Q: What surface does this minibinder cover on its target, a response regulatory domain-containing protein from Hydrogenophaga?

Target: MCSAQHFSADESPLQLLVVCPRGERLETVRELTRSWVRSAQILWTADPGDALRRAREEPLVLAIVDARLDRASGHALSRSLAQHRADIDVLRFDESATLASPSQPSTWLWAELPRAIRWWVQRHQQPSPAIVYQ

Starting binder: MSRRERARRRRERLLELFIESAAAYLEMFIEMVEQARESGSGIDPEALTSFLRAFARFQRRFRRKFEELERELRQ

Co-folded model of the target and the binder:
């Protein structure tokens, strides 16, 4: 069994919020996050209203948002996060590119999920949890 | 445009998305290996397992969608 040693002696968990329907998509996000984001605590909801409440109450650093749920809220979730919690990074995902919407936030394809997570990790310069020191 | 032609276009798009996503997973795996080599360490088995589970879920989702489109093409 390999043993791992952290780069630092004290790591606070990063709090991430996933806003998407329950199902395989959620589990994929959890597995990739576990693999690539060290010390992550993942909060989940399928309800945009609950997502807004959590964004006000929790020290979130990242929100991963299904664009369908955001559209179902009339984009209230995306706009409120941009207005009131600009400190939270938001990654929006859709099944297909919706390039012709001038009032829509930037959106990744779900197919690009690994690239989006990798991009976000690099921006935050996190050590990869995949590295085993021994 | 006929229903059959629409299904063929969706199949082509699905294959393109599969290739793009598979490449993205491969890129993550290569970076994981490169980071381990640069550090002189091995890959954490639990991180690797989580990555492989995510890839397996992606393959299952693609297969389901592909099978649905194949059924539509048969009518």
């Amino acid at each position: 069994m390999c043993s791992a040693q952290h780069f630092s002696a004290d790591e606070s968990p990063l709090q991430l919020l996933v806003v998407c329907p329950r199902g395989e998509r959620l589990e994929t996000v959890r597995e990739l996050t576990r693999s690539w984001v060290r010390s992550a605590q993942i909060l989940w909801t399928a309800d945009p209203g609950d997502a807004l409440r959590r964004a006000r109450e929790e020290p979130l650093v990242l929100a991963i948002v299904d664009a369908r749920l955001d559209r179902a809220s009339g984009h209230a979730l995306s706009r409120s996060l941009a207005q009131h919690r600009a400190d939270i990074d938001v990654l929006r995902f859709d099944e297909s590119a919706t390039l012709a919407s001038p009032s829509q936030p930037s959106t990744w394809l779900w197919a690009e999920l690994p690239r989006a997570i990798r991009w976000w990790v690099q921006r935050h310069q996190q050590p990869s949890p995949a590295i085993v020191y021994q | 445009m006929s229903r059959r032609e629409r299904a063929r276009r969706r199949r082509e798009r699905l294959l393109e998305l599969f290739i793009e996503s598979a490449a993205a997973y491969l890129e993550m795996f290569i970076e994981m290996v490169e980071q381990a080599r640069e550090s002189g360490s091995g890959i954490d088995p639990e991180a690797l397992t989580s990555f492989l589970r995510a890839f397996a879920r992606f393959q299952r989702r693609f297969r389901r969608k592909f099978e649905e489109l194949e059924r539509e093409l048969r009518q």

A: Its two helices cover a hydrophobic patch formed by the target's Leu32, Trp36 and Pro114, flanked by Arg115 and Arg118 and by Glu24 and Glu31. All structures and outcomes here are computed, with no experimental check.

Q: In the first round, how should Ala23Glu/Gln35Leu rank against the start?

A: Above it in predicted binding, so it becomes the parent, the best design so far and the basis for further substitutions. Binder Gln35 hydrogen-bonds to target Ser128 and touches Ile131, whereas leucine meets target Trp36. Position 23 only grazes target Arg115 either way. Covering the aromatic ring may help, but neither substitution is tested alone.

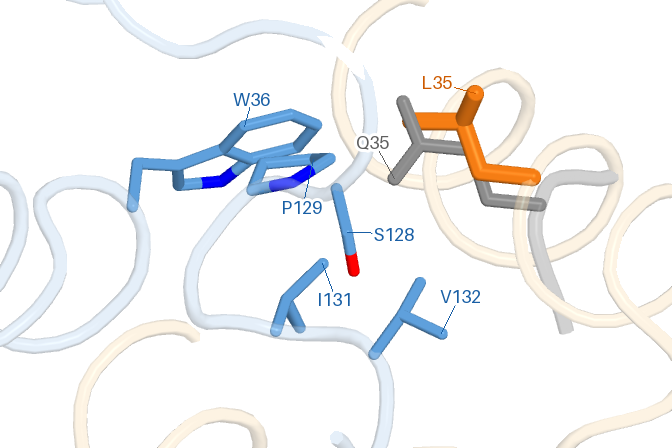
Gln35Leu near target Trp36, Ser128 and Ile131, with the old side chain gray, the new one orange and target residues blue. These views use one predicted model apiece and draw its polar contacts as dashes; the text counts only contacts that most of the models share.

Q: Could Ala24Gly/Met28Leu/Glu31Thr cost the binder some grip?

A: No, the predicted grip tightens, and this becomes the parent. Gly24 largely withdraws from target Pro114 and Arg115. Leu28 keeps methionine's contacts except target Leu32. Thr31 hydrogen-bonds to target Arg118, giving up a salt bridge there and contacts with Trp36 and Gln122. Binder Glu23 now pairs with target Arg115, which may help offset these losses.

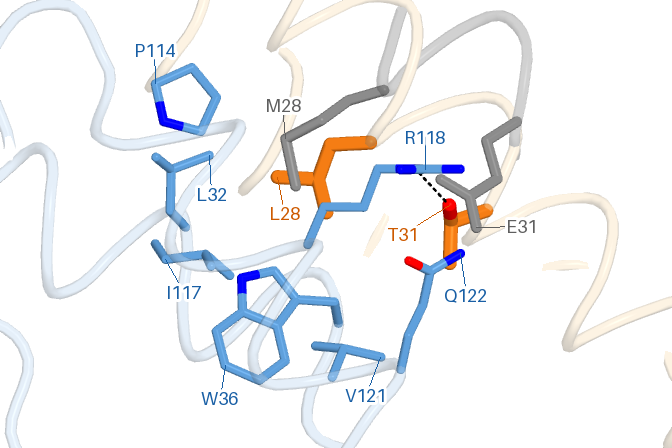
Met28Leu and Glu31Thr near target Trp36, Pro114 and Arg118.

Q: Is Leu35Ala/Arg61Trp expected to keep, gain or lose binding?

A: Likely to lose it, so the parent stays. Leu35, by now resting on target Gln125, gives way to an alanine with no lasting contact. Trp61 forfeits arginine's salt bridge to target Glu24 and finds no replacement. Either loss could matter.

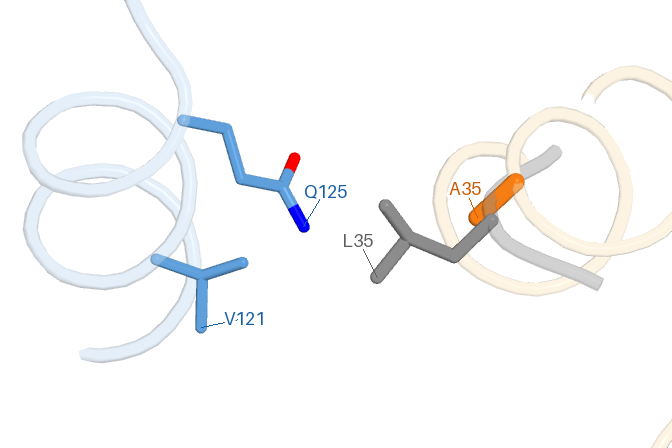
Leu35Ala near target Val121 and Gln125.

Q: Where should Thr31Asp/Ser41Gln rank?

A: Above the parent in predicted binding, and both are carried forward. Asp31 turns threonine's hydrogen bond to target Arg118 into a salt bridge and also lies against Trp36. In the binder's loop, Gln41 reaches target Val132, where serine had no steady partner. Charge pairing and added reach may both contribute.

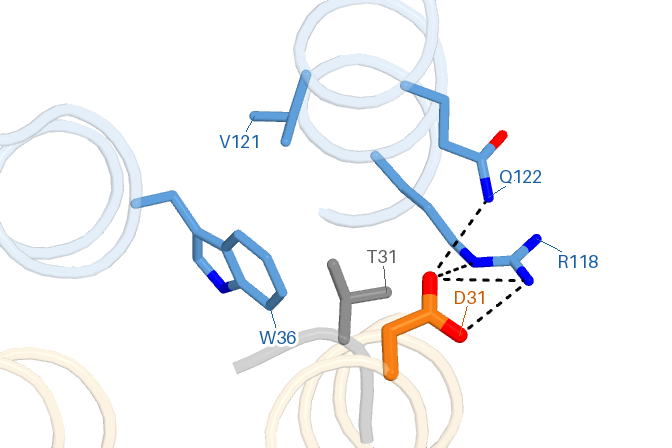
Thr31Asp near target Trp36 and Arg118.

Q: Could Tyr25Arg/Met32Lys/Gln41Ser loosen the hold?

A: Yes, the predicted hold loosens greatly, and no reliable binding arrangement emerges. In the parent, Tyr25 covers target Leu32 and Pro114, Met32 covers target Trp36, and Gln41 touches target Val132. Two positive charges probably suit that hydrophobic patch poorly.

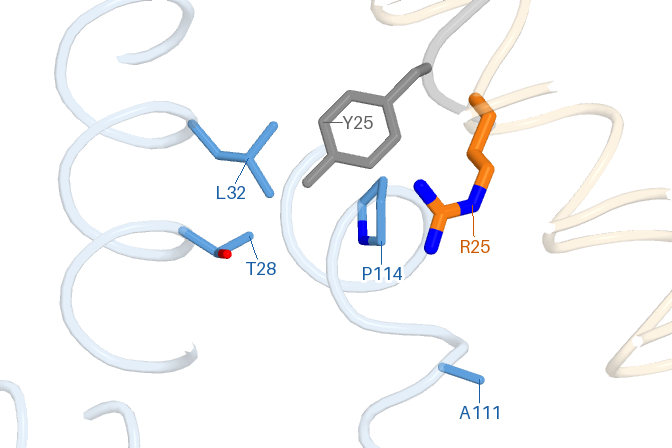
Tyr25Arg near target Leu32 and Pro114.

Q: Should Glu20Ile/Ser21Leu/Asp31Thr keep, gain or lose binding?

A: A large loss is expected, and the binder cannot be placed with confidence. The substitutions remove the charges that pair with target Arg115 and Arg118, plus the hydroxyl that bonds to the backbone of target Ala111. Together these may anchor the first helix.

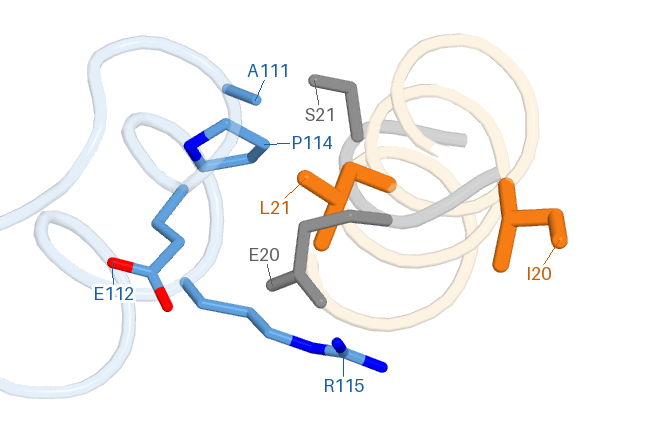
Glu20Ile and Ser21Leu, laid onto the parent's pose, near target Ala111 and Arg115.

Q: How does Ser21Leu/Phe58His compare with the parent?

A: Far below it in predicted binding, with the placement uncertain. Leucine cannot reproduce serine's side-chain hydrogen bond to target Ala111. Binder Phe58 has no steady target contact, so any harm from histidine might come through the binder's own fold.

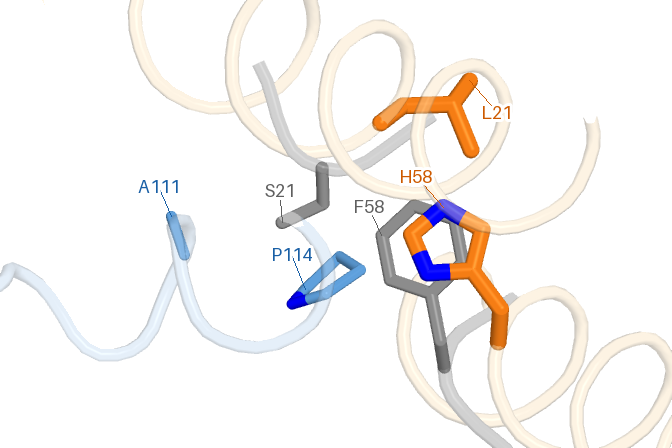
Ser21Leu and Phe58His, laid onto the parent's pose, with target Ala111 and Pro114.

Q: Might Leu17Glu/Tyr25Trp weaken the grip?

A: Yes, the modelled grip weakens sharply. Glu17 still touches target Ala111, while Trp25 keeps target Leu32 and Pro114 and adds Thr28. However, binder Glu20 loses its packing against target Ala111, Glu112 and Arg115. A charge beside alanine or the bulkier ring could disturb the fit.

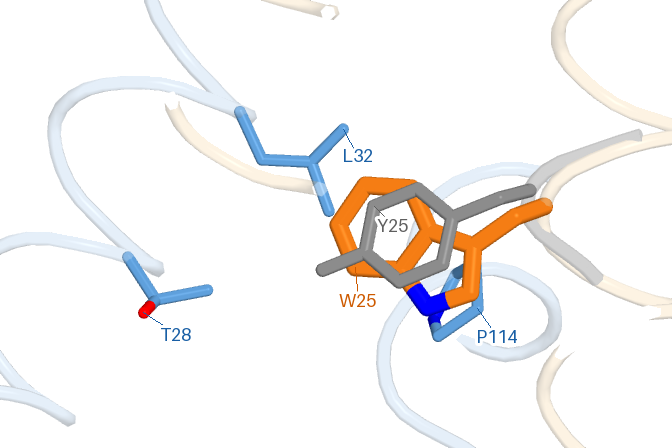
Tyr25Trp near target Thr28, Leu32 and Pro114.

Q: What is expected of binding with Asp31Glu/Leu35Phe?

A: It is likely to fall steeply. The longer Glu31 retains the salt bridge to target Arg118 but leaves Trp36. Phe35 merely brushes target Gln125, while Leu35 has no steady contact in this parent. These modest changes do not fully explain so large a drop.

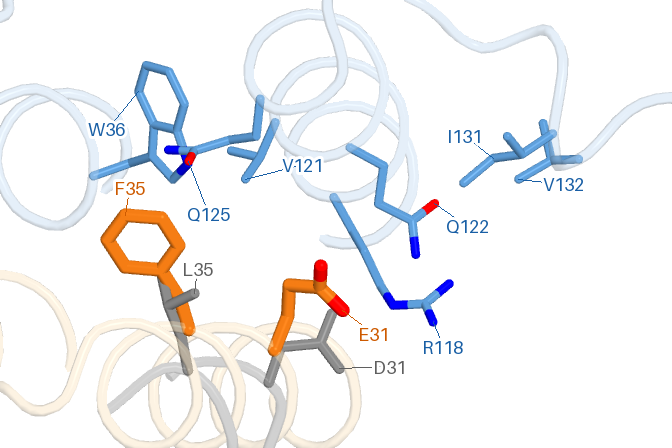
Asp31Glu and Leu35Phe near target Trp36, Arg118 and Gln125.

Q: Where does Leu17Glu/Ser21Leu rank?

A: Far below the parent in predicted binding. Glu17 scarcely reaches target Ala111, which Leu17 rests on. Leu21 touches target Ala111 and Pro114 but lacks serine's hydrogen bond, suggesting that extra hydrophobic contact cannot make up for what the pair removes.

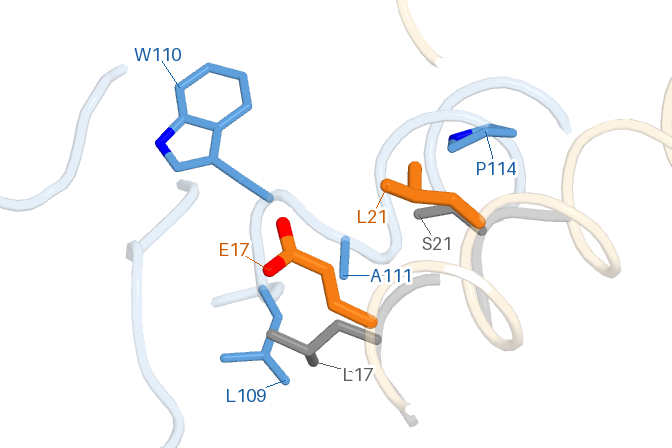
Ser21Leu and Leu17Glu near target Ala111 and Pro114.

Q: Could Leu28Met/Met32Leu/Ala54Asp cost some grip?

A: Yes, a great deal in the prediction, which yields no dependable pose. Binder Leu28 and Met32 both meet target Trp36 in the parent, and their replacements stay hydrophobic. Ala54 sits against target Leu32 and Glu31, so aspartate there risks burial and repulsion, though its effect is not isolated.

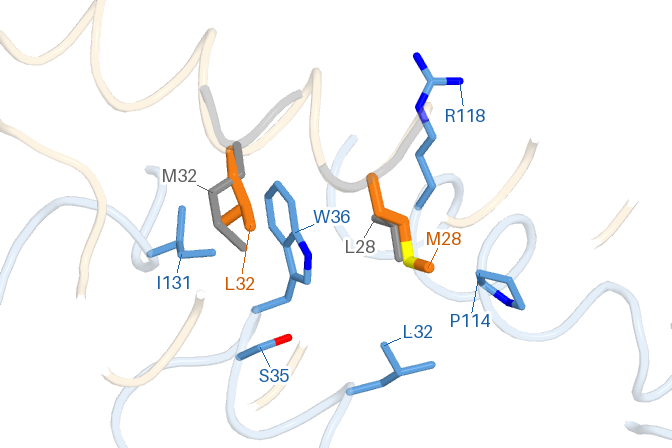
Leu28Met and Met32Leu, laid onto the parent's pose, near target Leu32 and Trp36.

Q: Is Glu20Ile/Tyr25Trp/Asp31Thr likely to keep, gain or lose binding?

A: Likely to lose it. The binder shifts, Ile20 gives up the salt bridge to target Arg115, and Thr31 reduces the one with target Arg118 to a hydrogen bond. Trp25 adds target Thr28, apparently without compensating.

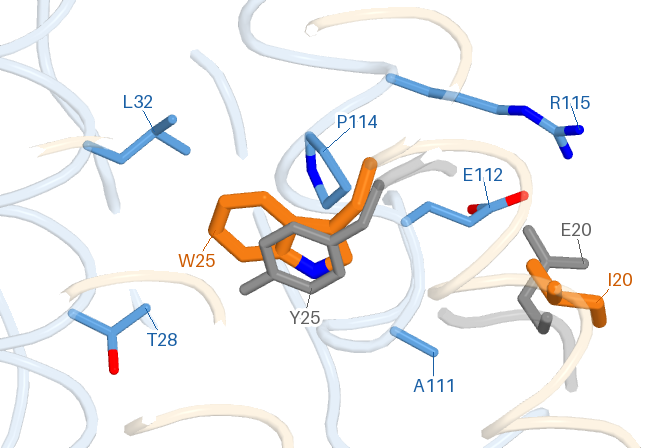
Glu20Ile and Tyr25Trp near target Thr28, Pro114 and Arg115.

Q: How should Asp31Glu/Ala47Pro rank?

A: Below the parent in computed binding. Binder Glu31 keeps both target Trp36 and Arg118 this time, and Pro47 adds target Ala130 and Ile131 to alanine's contact with Ser35. Binder Glu20 and Glu27 lose packing against the target's arginines, and proline may strain the second helix, but the cause is unclear.

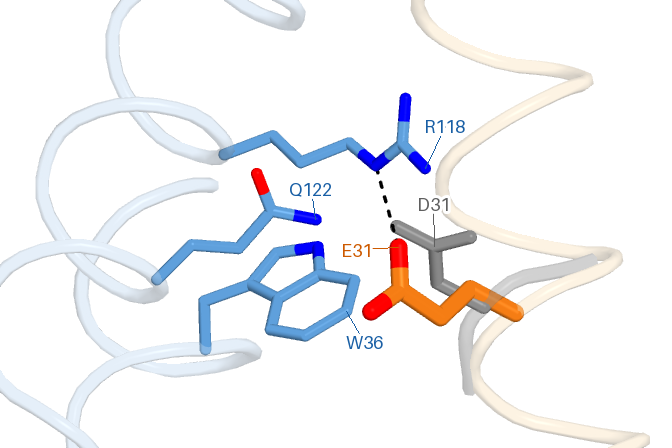
Asp31Glu near target Trp36 and Arg118.

Q: Could Glu27Asn/Ser39Ile/Arg64Tyr loosen the hold?

A: Yes, the predicted hold is far weaker, with no trustworthy placement. In the parent, binder Glu27 pairs with target Arg115, binder Arg64 with target Glu24, and Ser39 touches target Tyr133. Removing a salt bridge from each helix is a plausible cause.

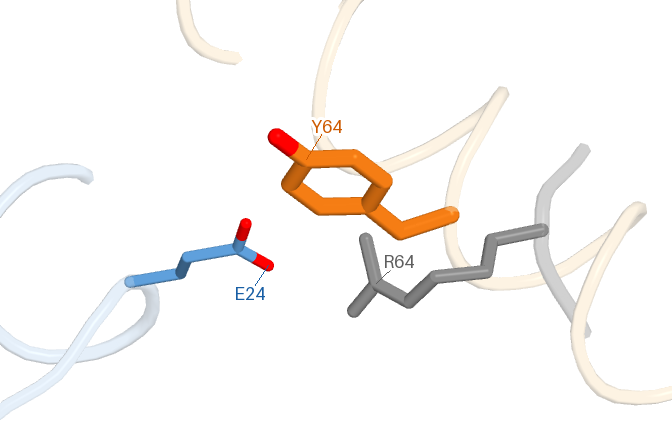
Arg64Tyr, laid onto the parent's pose, near target Glu24.

Q: Should Tyr25Trp/Arg61Leu keep, gain or lose binding?

A: A loss is expected. Leu61 touches target Glu24 but cannot pair with its charge as arginine does. Trp25 again adds target Thr28, while binder Glu20 loses some packing. Removing a positive charge near target Arg25 seems insufficient compensation.

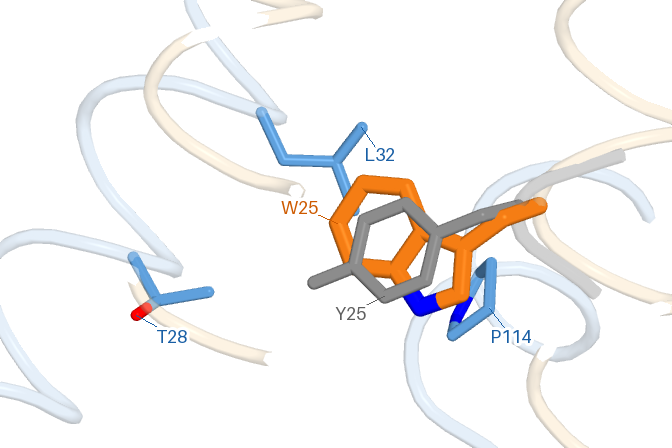
Tyr25Trp beside target Thr28, Leu32 and Pro114.

Q: How does Leu28Ala/Arg53His/Arg61Phe rank?

A: Far below the parent in predicted binding. Ala28 keeps target Trp36 but loses Pro114 and Arg118. His53 touches target Glu31 as arginine does, and Phe61 loses the bridge to target Glu24. An underfilled centre and the missing charge may both hurt.

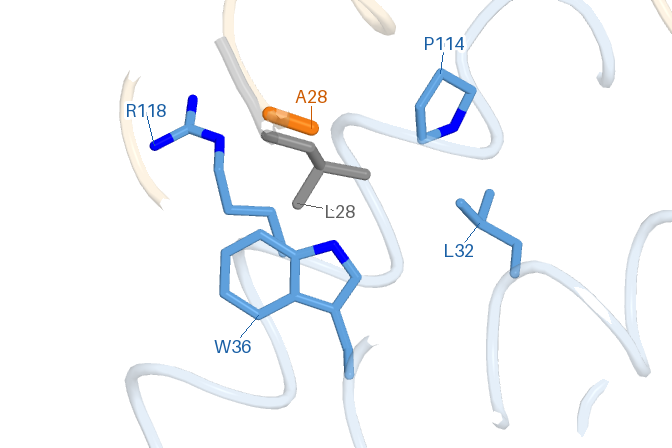
Leu28Ala near target Trp36, Pro114 and Arg118.

Q: Which design is best overall?

A: The one from round four, with a confidently modelled interface and far better predicted binding than the start. It carries Ala23Glu/Ala24Gly/Met28Leu/Glu31Asp/Gln35Leu/Ser41Gln.

Final binder: MSRRERARRRRERLLELFIESAEGYLELFIDMVELARESGQGIDPEALTSFLRAFARFQRRFRRKFEELERELRQ

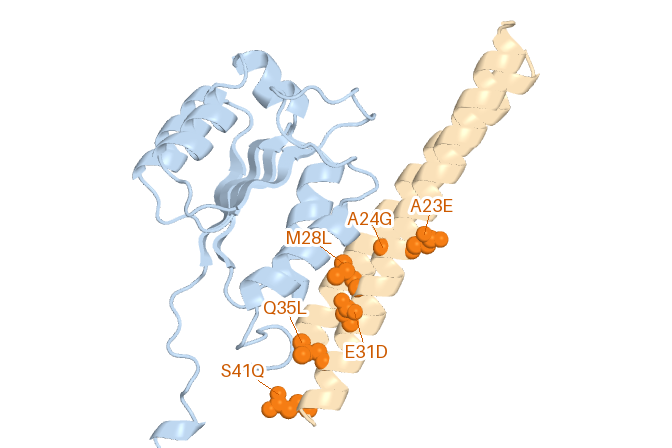
The final complex, with the target pale blue, the binder pale orange and side chains that differ from the start as orange spheres.

Q: What does this target want from a binder?

A: The predictions favor a hydrophobic centre, with binder Tyr25, Leu28, Met32, Phe51 and a small Ala54 over target Leu32, Trp36 and Pro114. Around it, they favor acids at binder positions 20, 23, 27 and 31 facing target Arg115 and Arg118, and arginines at 61 and 64 facing target Glu24. Binder Leu17 and the Ser21 hydroxyl suit target Ala111, and Gln41 reaches target Val132.

Because the substitutions come in groups, individual preferences are inferences. Still, the predictions argue against charging the centre or stripping salt bridges from this design, and every variant introducing the larger Leu21, Trp25 or Glu31 into the binder fares worse.